Minibinder design against a DUF1905 domain-containing protein

The binder covered a broad surface on a DUF1905 domain-containing protein from Cytophagaceae, stretching from a group of helices rich in lysine and arginine to neighbouring strands and loops. All structures and outcomes here came from computational prediction, and none was tested experimentally.

Target sequence (possibly one domain of the protein): MITFETRIHTVPGPMQVVEIPADVAEAWLPVNGKRCLYKLFDGELYHGGFIHNGLGGYQLIIGKKARDAAGVSAGSAVTITLSPDTSRYGCDMPDELAEVLATDPKANDVFHALTPGRQRSLIYLVTAVKSTDKRIDRSLKIAEALHLGLTDPRKILPSNP

Starting binder, 75 residues: QALLSEEARERVITRFIIGTPDLGDEDLNFDAFDQDELKDEEDFREFAKLLFKPGSEEHEKAVQAMEAALDDLDQ

Modelled complex:
């Protein structure tokens, strides 16, 4: 767990970020990799990941949920605490997919045998759409594919996203 | 650039995910990104450039997958 003080700024494109101090990145990356949990001040933990800043260093995107909860934006001074991401998937599992897997033991077993990265790719297919109906439909399509041993996102929605 | 509709954004994100499934543990970090802040095609191009180290194979694949996803909107 590492704590540092920094300031949020905007990068080209729409993202609000903090720079990761070089000594923090050097201590963190060999042990934990790019994925993390972060909190602003004493706030809640959010999923995050180190991204490159184009200058040989790293930055962390501070998501809108985290910014809104802490009442901060670009220009704000913040305290960041990094923790290893020990969550089951490394991202939030949508309720729709969780429910489909909970009621389909075969699909559930195949899903949980996947690598974490492949699990996240399937989760992102569900979260890429916003409506509950679309998320349910994709979750059911994922479960059908898993029954067939098709775990590659390309084979689940091959021609009609 | 013109703003993308909700359906267009969902299609681009979907096509991008489909185009990048084999990027290992350095996969897409969509939980760190606010999808609602990606409003036009240039936003998506910049997003794709941020995911991986410039010059890496993963960076090139991500950028190419995003261009393919954006080209799909013209179909």
């Amino acid at each position: 767990m590492i704590t540092f003080e920094t300031r949020i700024h905007t990068v080209p494109g729409p993202m609000q970020v903090v720079e990761i101090p070089a000594d923090v990145a050097e201590a963190w990356l060999p042990v934990n990799g790019k994925r993390c949990l972060y909190k602003l001040f004493d706030g809640e933990l959010y999923h995050g990941g180190f991204i490159h800043n184009g200058l040989g260093g790293y930055q962390l995107i501070i998501g809108k949920k985290a910014r809104d909860a802490a009442g901060v934006s670009a220009g704000s001074a913040v305290t960041i605490t990094l923790s290893p991401d020990t969550s089951r998937y490394g991202c939030d599992m949508p309720d729709e997919l969780a429910e489909v897997l909970a009621t389909d033991p075969k699909a559930n077993d195949v899903f949980h045998a996947l690598t974490p990265g492949r699990q996240r790719s399937l989760i992102y297919l569900v979260t890429a759409v916003k409506s509950t109906d679309k998320r349910i439909d994709r979750s059911l399509k994922i479960a059908e594919a898993l029954h067939l041993g098709l775990t590659d996102p390309r084979k689940i929605l091959p021609s009609n996203p | 650039q013109a703003l993308l509709s909700e359906e267009a954004r969902e299609r681009v994100i979907t096509r991008f995910i489909i185009g990048t499934p084999d990027l290992g543990d350095e996969d897409l970090n969509f939980d760190a990104f606010d999808q609602d802040e990606l409003k036009d095609e240039e936003d998506f191009r910049e997003f794709a450039k941020l995911l991986f180290k410039p010059g890496s194979e993963e960076h090139e694949k991500a950028v190419q997958a995003m261009e393919a996803a954006l080209d799909d909107l013209d179909q």

In the starting model, the binder's first helix lay against target Y124, L125, A128, V129, K134, R138, R154 and L157. After a short second helix, an acidic loop ran past target R35, K64 and R67, and the third helix reached target P14. A script chose the replacements, all in the binder, and each round was built on and compared with the baseline, the best design so far.

Round 1. I18F/D31I left predicted affinity about the same. In the first helix, F18 kept the isoleucine's contacts with target R154 and L157 and added P153. In the loop, D31 had touched target H47 and C91 and hydrogen-bonded to the backbone of D92, despite their like charges; I31 only grazed target Y124. The starting design remained the baseline.

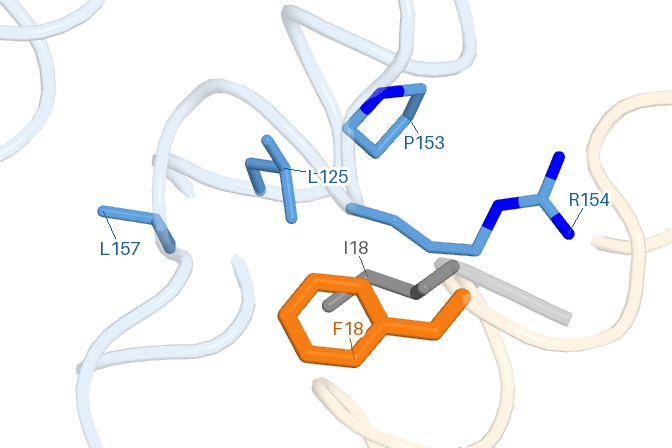
I18F near target L125, P153, R154 and L157, with the old side chain gray, the new one orange and target residues blue. Dashes in these pictures mark polar contacts in a single prediction; the text follows the consensus of the predictions, so the two can differ.

Round 2. R15Y/E37W made the design far less likely to bind, by the model, and was dropped. Binder R15 had hydrogen-bonded to the backbone of target S159, and E37 had formed a salt bridge with target R67. Both charges gave way to aromatic rings, but the variant could not be placed reliably, so its contacts offered no explanation.

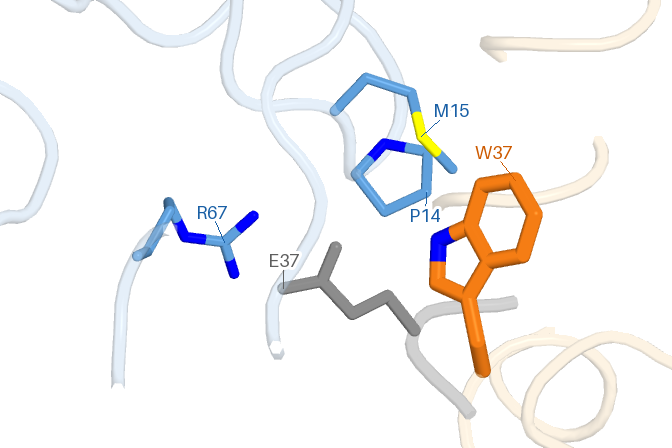
E37W, laid onto the earlier design's pose, near target P14, M15 and R67.

Round 3. With I18W/E37F, predicted affinity decreased sharply. W18 added contact with target P153 and a hydrogen bond to the R154 backbone, while F37 traded the R67 salt bridge for packing on target G13, P14 and M15. The pose shifted, and binder E10, L28 and D31 lost hydrogen bonds. The rings may have found room only by displacing the binder, and neither was kept.

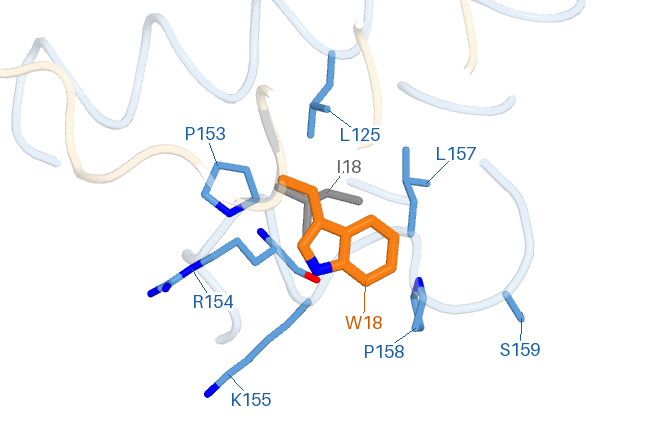
I18W near target L125, P153, R154 and L157.

Round 4. I18F/A32P underperformed in silico and was discarded. F18 moved from target R154 and L157 to L125 and P153. Binder A32 had brushed target H47, G48, I61 and G63, whereas P32 made no lasting contact. The binder shifted, and its T14 stopped packing on target R138. Since I18F had been tolerated in round 1, suspicion fell on the proline, which restricts backbone shape.

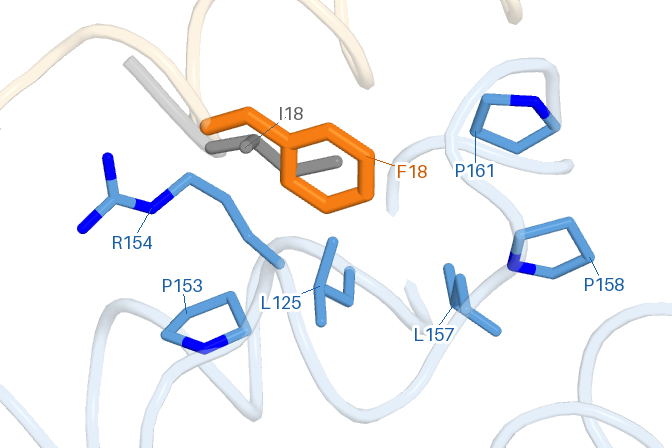
I18F near target L125, P153, R154 and L157.

Round 5. E10R/D36E was predicted to bind much worse, so the baseline stood. In the first helix, E10 had packed on target V129, hydrogen-bonded to the K130 backbone and paired with K134. R10 lost all of this and put a positive charge beside target K130, probably causing repulsion. In the loop, E36 lost the aspartate's salt bridge to the same lysine, another possible cost.

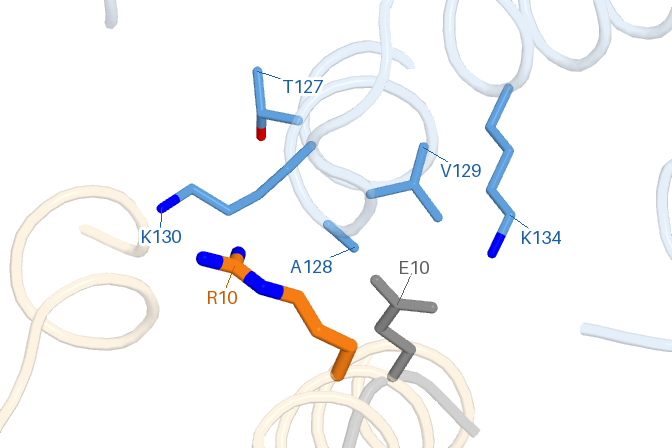
E10R near target V129, K130 and K134.

Round 6. G19Q/G24F was predicted to bind better. Position 19 had no stable target contact before or after. In the second helix, G24 had only skimmed target G117, but F24 packed on G117, S121 and Y124, and its backbone hydrogen-bonded to target R120. Binder D25 also gained a hydrogen bond to target T115. Covering this helical surface with a nonpolar side chain was the likelier benefit, though it was not tested alone. Both replacements entered the baseline.

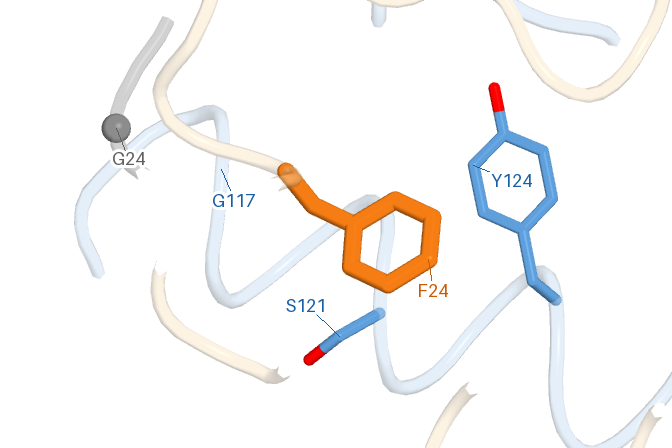
G24F near target G117, S121 and Y124, with the old binder laid onto the new pose.

Round 7. Q35L/E46A made no clear difference in silico and was not adopted. The binder's loop residue Q35 had hydrogen-bonded to the backbone of target T127 and touched A128 and K130; leucine held none of these contacts. In the third helix, A46 packed on target P12 as glutamate had. Binder E37 also lost its salt bridge to target R67, suggesting that this pair was dispensable.

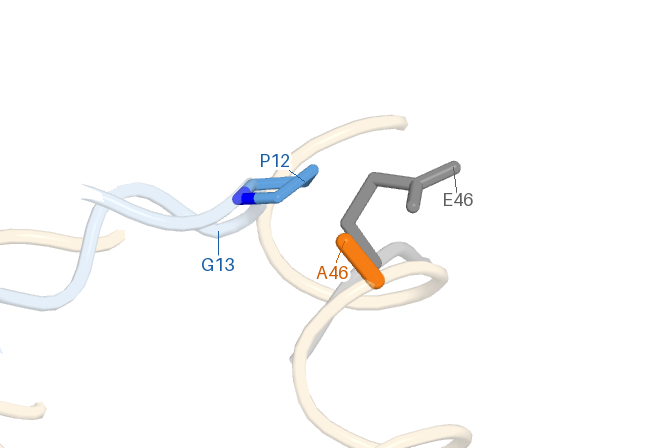
E46A near target P12 and G13.

Round 8. F24M/Q35L was predicted to bind about as well as the baseline, which stayed. M24 lost target G117 but still packed on S121 and Y124, so a flexible nonpolar chain seemed able to stand in for the ring. L35 again lost the glutamine's contacts, and binder D34 took over from E37 as the partner of target R67.

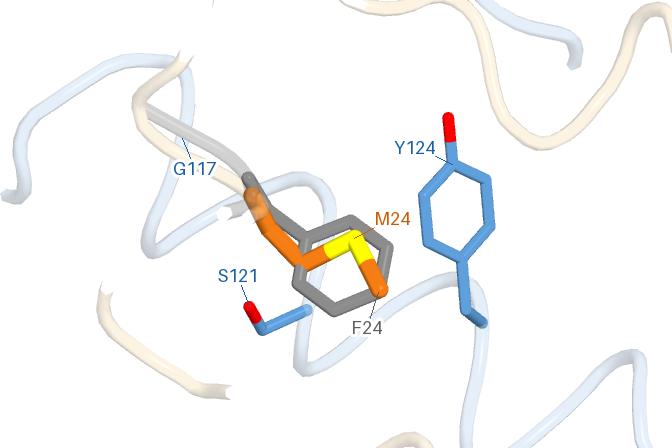
F24M near target G117, S121 and Y124.

Round 9. After L50R/K53E, predicted affinity held steady. In the third helix, R50 preserved the leucine's packing on target V11 and M15, added I51, and hydrogen-bonded to Q59 and, backbone to backbone, to H52. Arginine's long aliphatic stem probably substituted for leucine. Binder E53 still lay against target H52 despite the charge reversal. Neither replacement was carried forward.

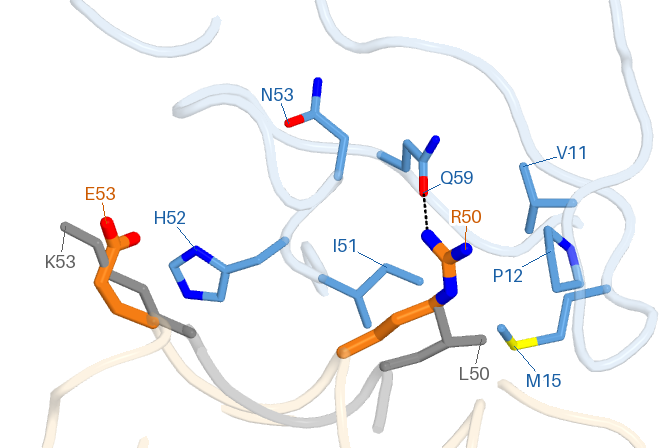
L50R/K53E near target V11, M15, I51, H52 and Q59.

Round 10. E10M/D43I was expected to hurt binding severely and was rejected. M10 still packed on target V129 but lost the hydrogen bond to the K130 backbone and the salt bridge to K134. In the third helix, I43 touched target G13 just as aspartate had. Together with round 5, this suggested that position 10 needed its carboxylate.

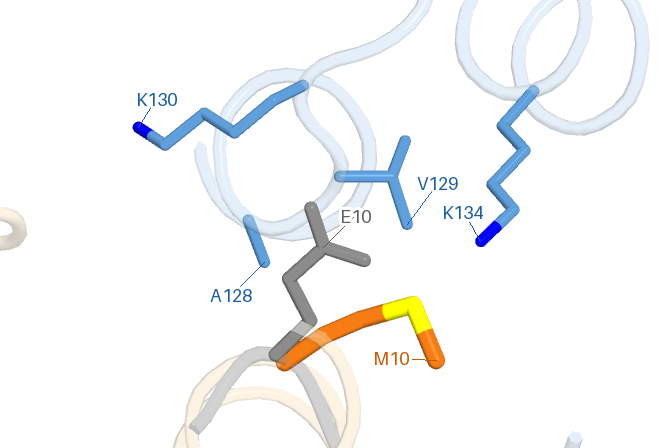
E10M near target V129, K130 and K134.

Round 11. L50Q/D72H was about as likely to bind as the baseline, by the model, and was set aside. Q50 gave up target V11, kept M15 and hydrogen-bonded to the P12 backbone, while binder L38 and F47 lost M15. Position 72, in the fourth helix, only grazed the target's C-terminal end with either residue. The patch around target M15 appeared to accept a polar neighbour.

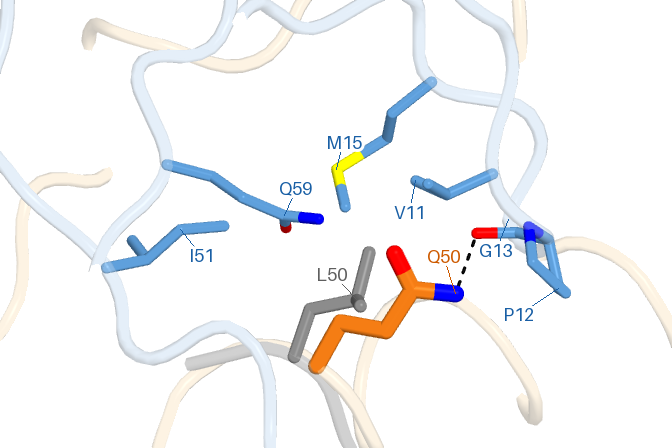
L50Q near target V11, P12 and M15.

Round 12. E10M/I18Y underperformed by a wide margin in silico, leaving the baseline in place. M10 again kept only the packing on target V129. Y18 reached beyond the isoleucine's partners, target P153 and R154, to L157 and S159, and hydrogen-bonded to the L157 and P158 backbones. Binder T14 stopped packing on target R138. The tyrosine's extra contacts apparently could not offset the missing carboxylate.

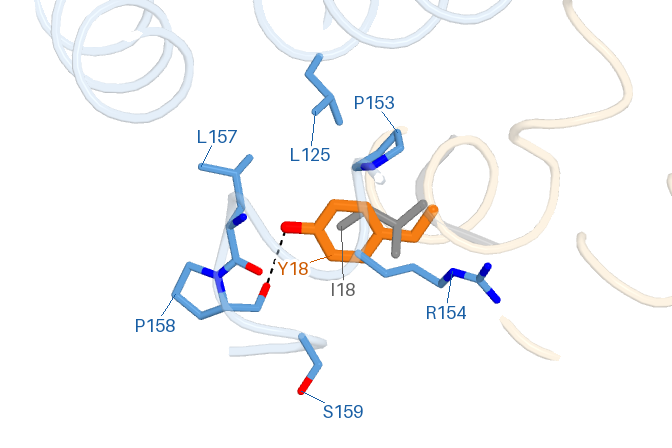
I18Y near target P153, R154, L157, P158 and S159.

Round 13. D31E/F47M neither raised nor lowered predicted affinity and was not kept. E31 retained packing on target C91 and Y124, losing both the hydrogen bond to the D92 backbone and the close approach of like charges; these effects may have cancelled. In the third helix, M47 gave up the phenylalanine's contact with target M15.

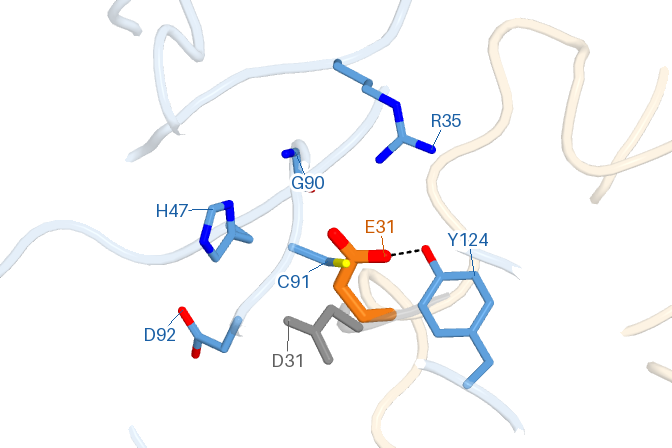
D31E near target C91, D92 and Y124.

Round 14. Predicted affinity decreased with I18Y/K53H, and the baseline was retained. Y18 added target L125 and L157 to P153 and R154, but neighbouring binder I17 lost target S121. H53 packed on target H52 as lysine had. The larger ring may have disturbed the seating of the first helix, although the histidine could not be excluded.

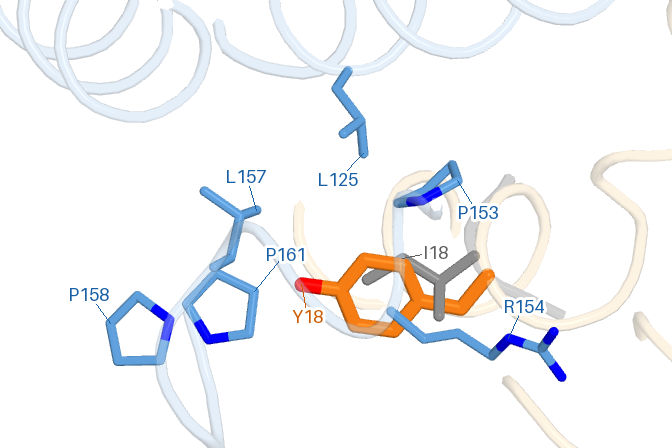
I18Y near target L125, P153, R154 and L157.

Round 15. T14V/L50F was predicted to bind worse and went no further. Binder T14 had packed on and hydrogen-bonded to target R138; valine, similar in size but lacking the hydroxyl, barely reached it. F50 extended the leucine's packing on target V11 and M15 to I51, Q59 and I61, while the binder loop's hydrogen bonds rearranged. Either the missing hydroxyl or the added bulk could have been responsible.

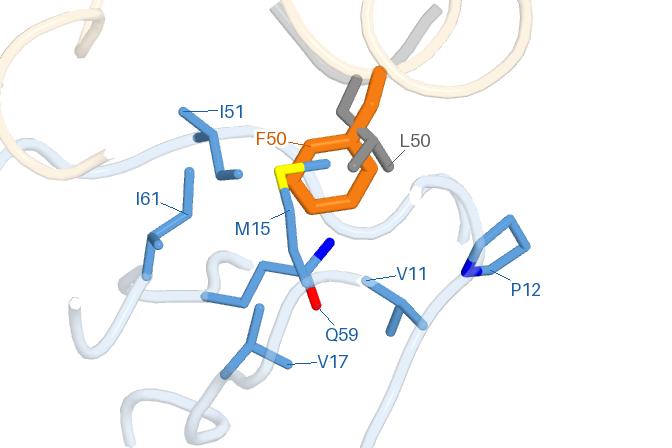
L50F near target V11, M15, I51, Q59 and I61.

Round 16. E6L/D72N had little effect on predicted affinity, and the baseline carried on. Early in the first helix, E6 had packed on target K130, which L6 scarcely touched. N72 lost the aspartate's faint contact with target N160. Both positions seemed peripheral.

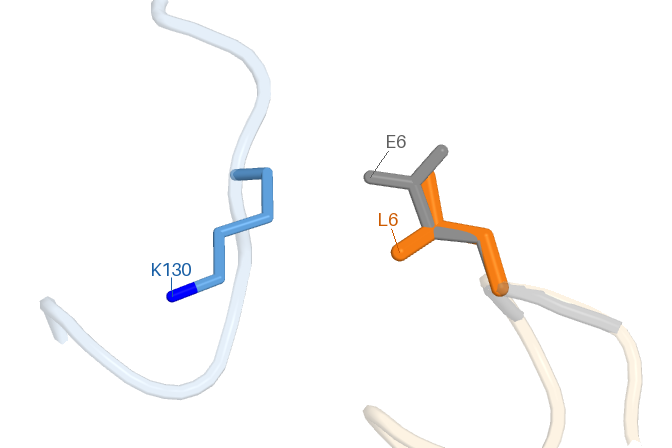
E6L near target K130.

Round 17. P21A/F47L matched the baseline in silico without replacing it. In the second helix, A21 still packed on target P153, and L47 preserved the phenylalanine's contact with target M15. Smaller nonpolar side chains seemed adequate, even though binder D25 lost hydrogen bonds to target T115 and G117.

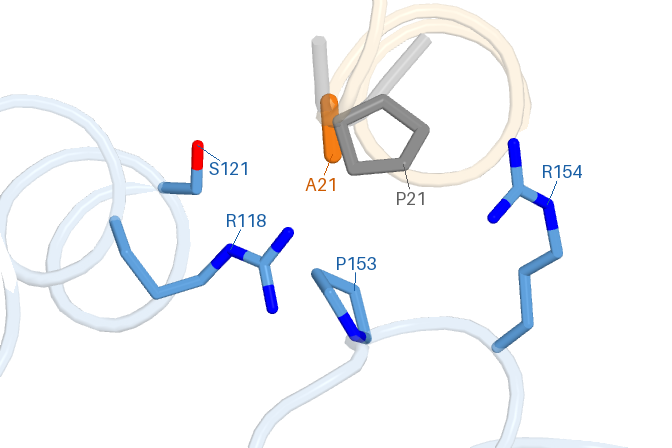
P21A near target R118, S121, P153 and R154.

Round 18. F24M/D31G was expected neither to help nor to hurt, and was not retained. M24 reproduced the ring's packing on target G117, S121 and Y124. G31 lost the contacts with target C91 and D92 and only brushed Y124. With rounds 1 and 13, this suggested that position 31 required no particular side chain.

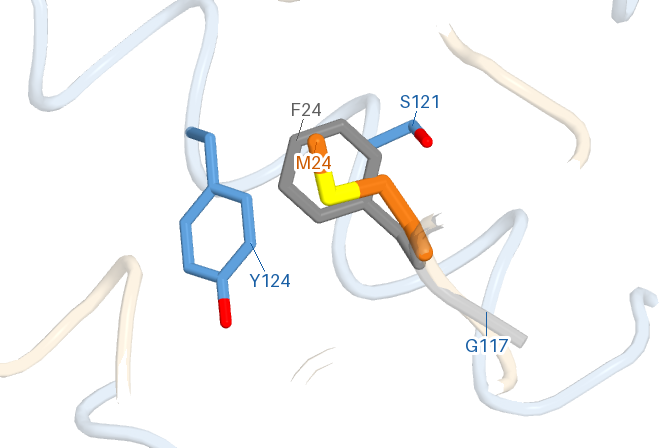
F24M near target G117, S121 and Y124.

Round 19. With R11E/A32G, predicted affinity increased. Binder R11 had grazed target N160, and E11 had no persistent partner; G32, like alanine, only brushed target H47, I61 and G63. These contacts did not explain the gain. Elsewhere, binder D25 and D31 gained salt bridges to target R118 and R35, and the P21 backbone hydrogen-bonded to target R118. Added negative charge may have suited the basic surface, or glycine may have let the loop settle. Both replacements were kept.

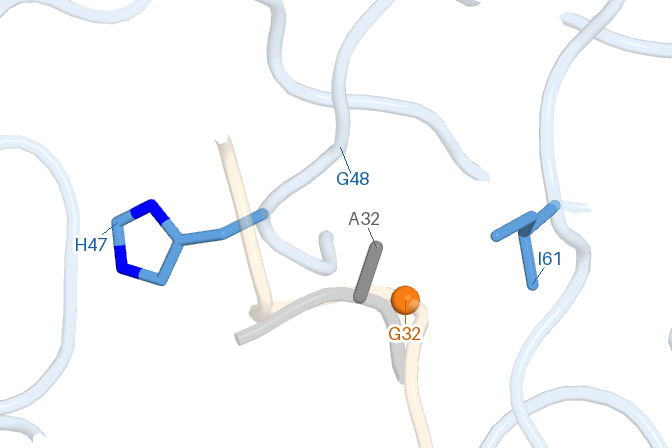
A32G near target H47, G48 and I61.

The best design was that of round 19, carrying R11E/G19Q/G24F/A32G. It was predicted to bind better than the start, and its interface was modelled with confidence.

Final binder: QALLSEEAREEVITRFIIQTPDLFDEDLNFDGFDQDELKDEEDFREFAKLLFKPGSEEHEKAVQAMEAALDDLDQ

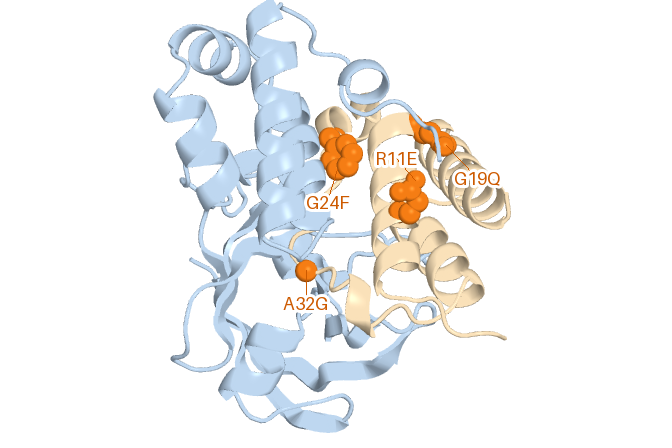
The final complex, with the target pale blue, the binder pale orange and the side chains that differ from the start as orange spheres.

The predictions favored a binder that combined nonpolar packing on the target's helices with acidic side chains facing its lysines and arginines. The strongest case was for binder E10, beside target K130 and K134: every variant with arginine or methionine there was predicted to bind much worse. Binder T14 on target R138 also appeared worth keeping, as did the aliphatic I13, I17 and I18 along target A128, Y124, L125 and P153. At position 24, the predictions favored a sizeable nonpolar residue, phenylalanine or methionine, over target S121 and Y124. In the loop, they favored acids near target R35, R67 and K130 and a small residue at 32, although the charges at 31 and 37 did not appear to need their individual contacts. Binder positions 31, 35, 46 and 47 tolerated change, and 50 accepted leucine, arginine or glutamine.

The predictions argued against removing the acid at binder position 10, aromatic rings at 37 and proline at 32. Aromatics at 18 often added contacts but never came with better predicted binding. Because all replacements were made in pairs, these assignments remained inferences.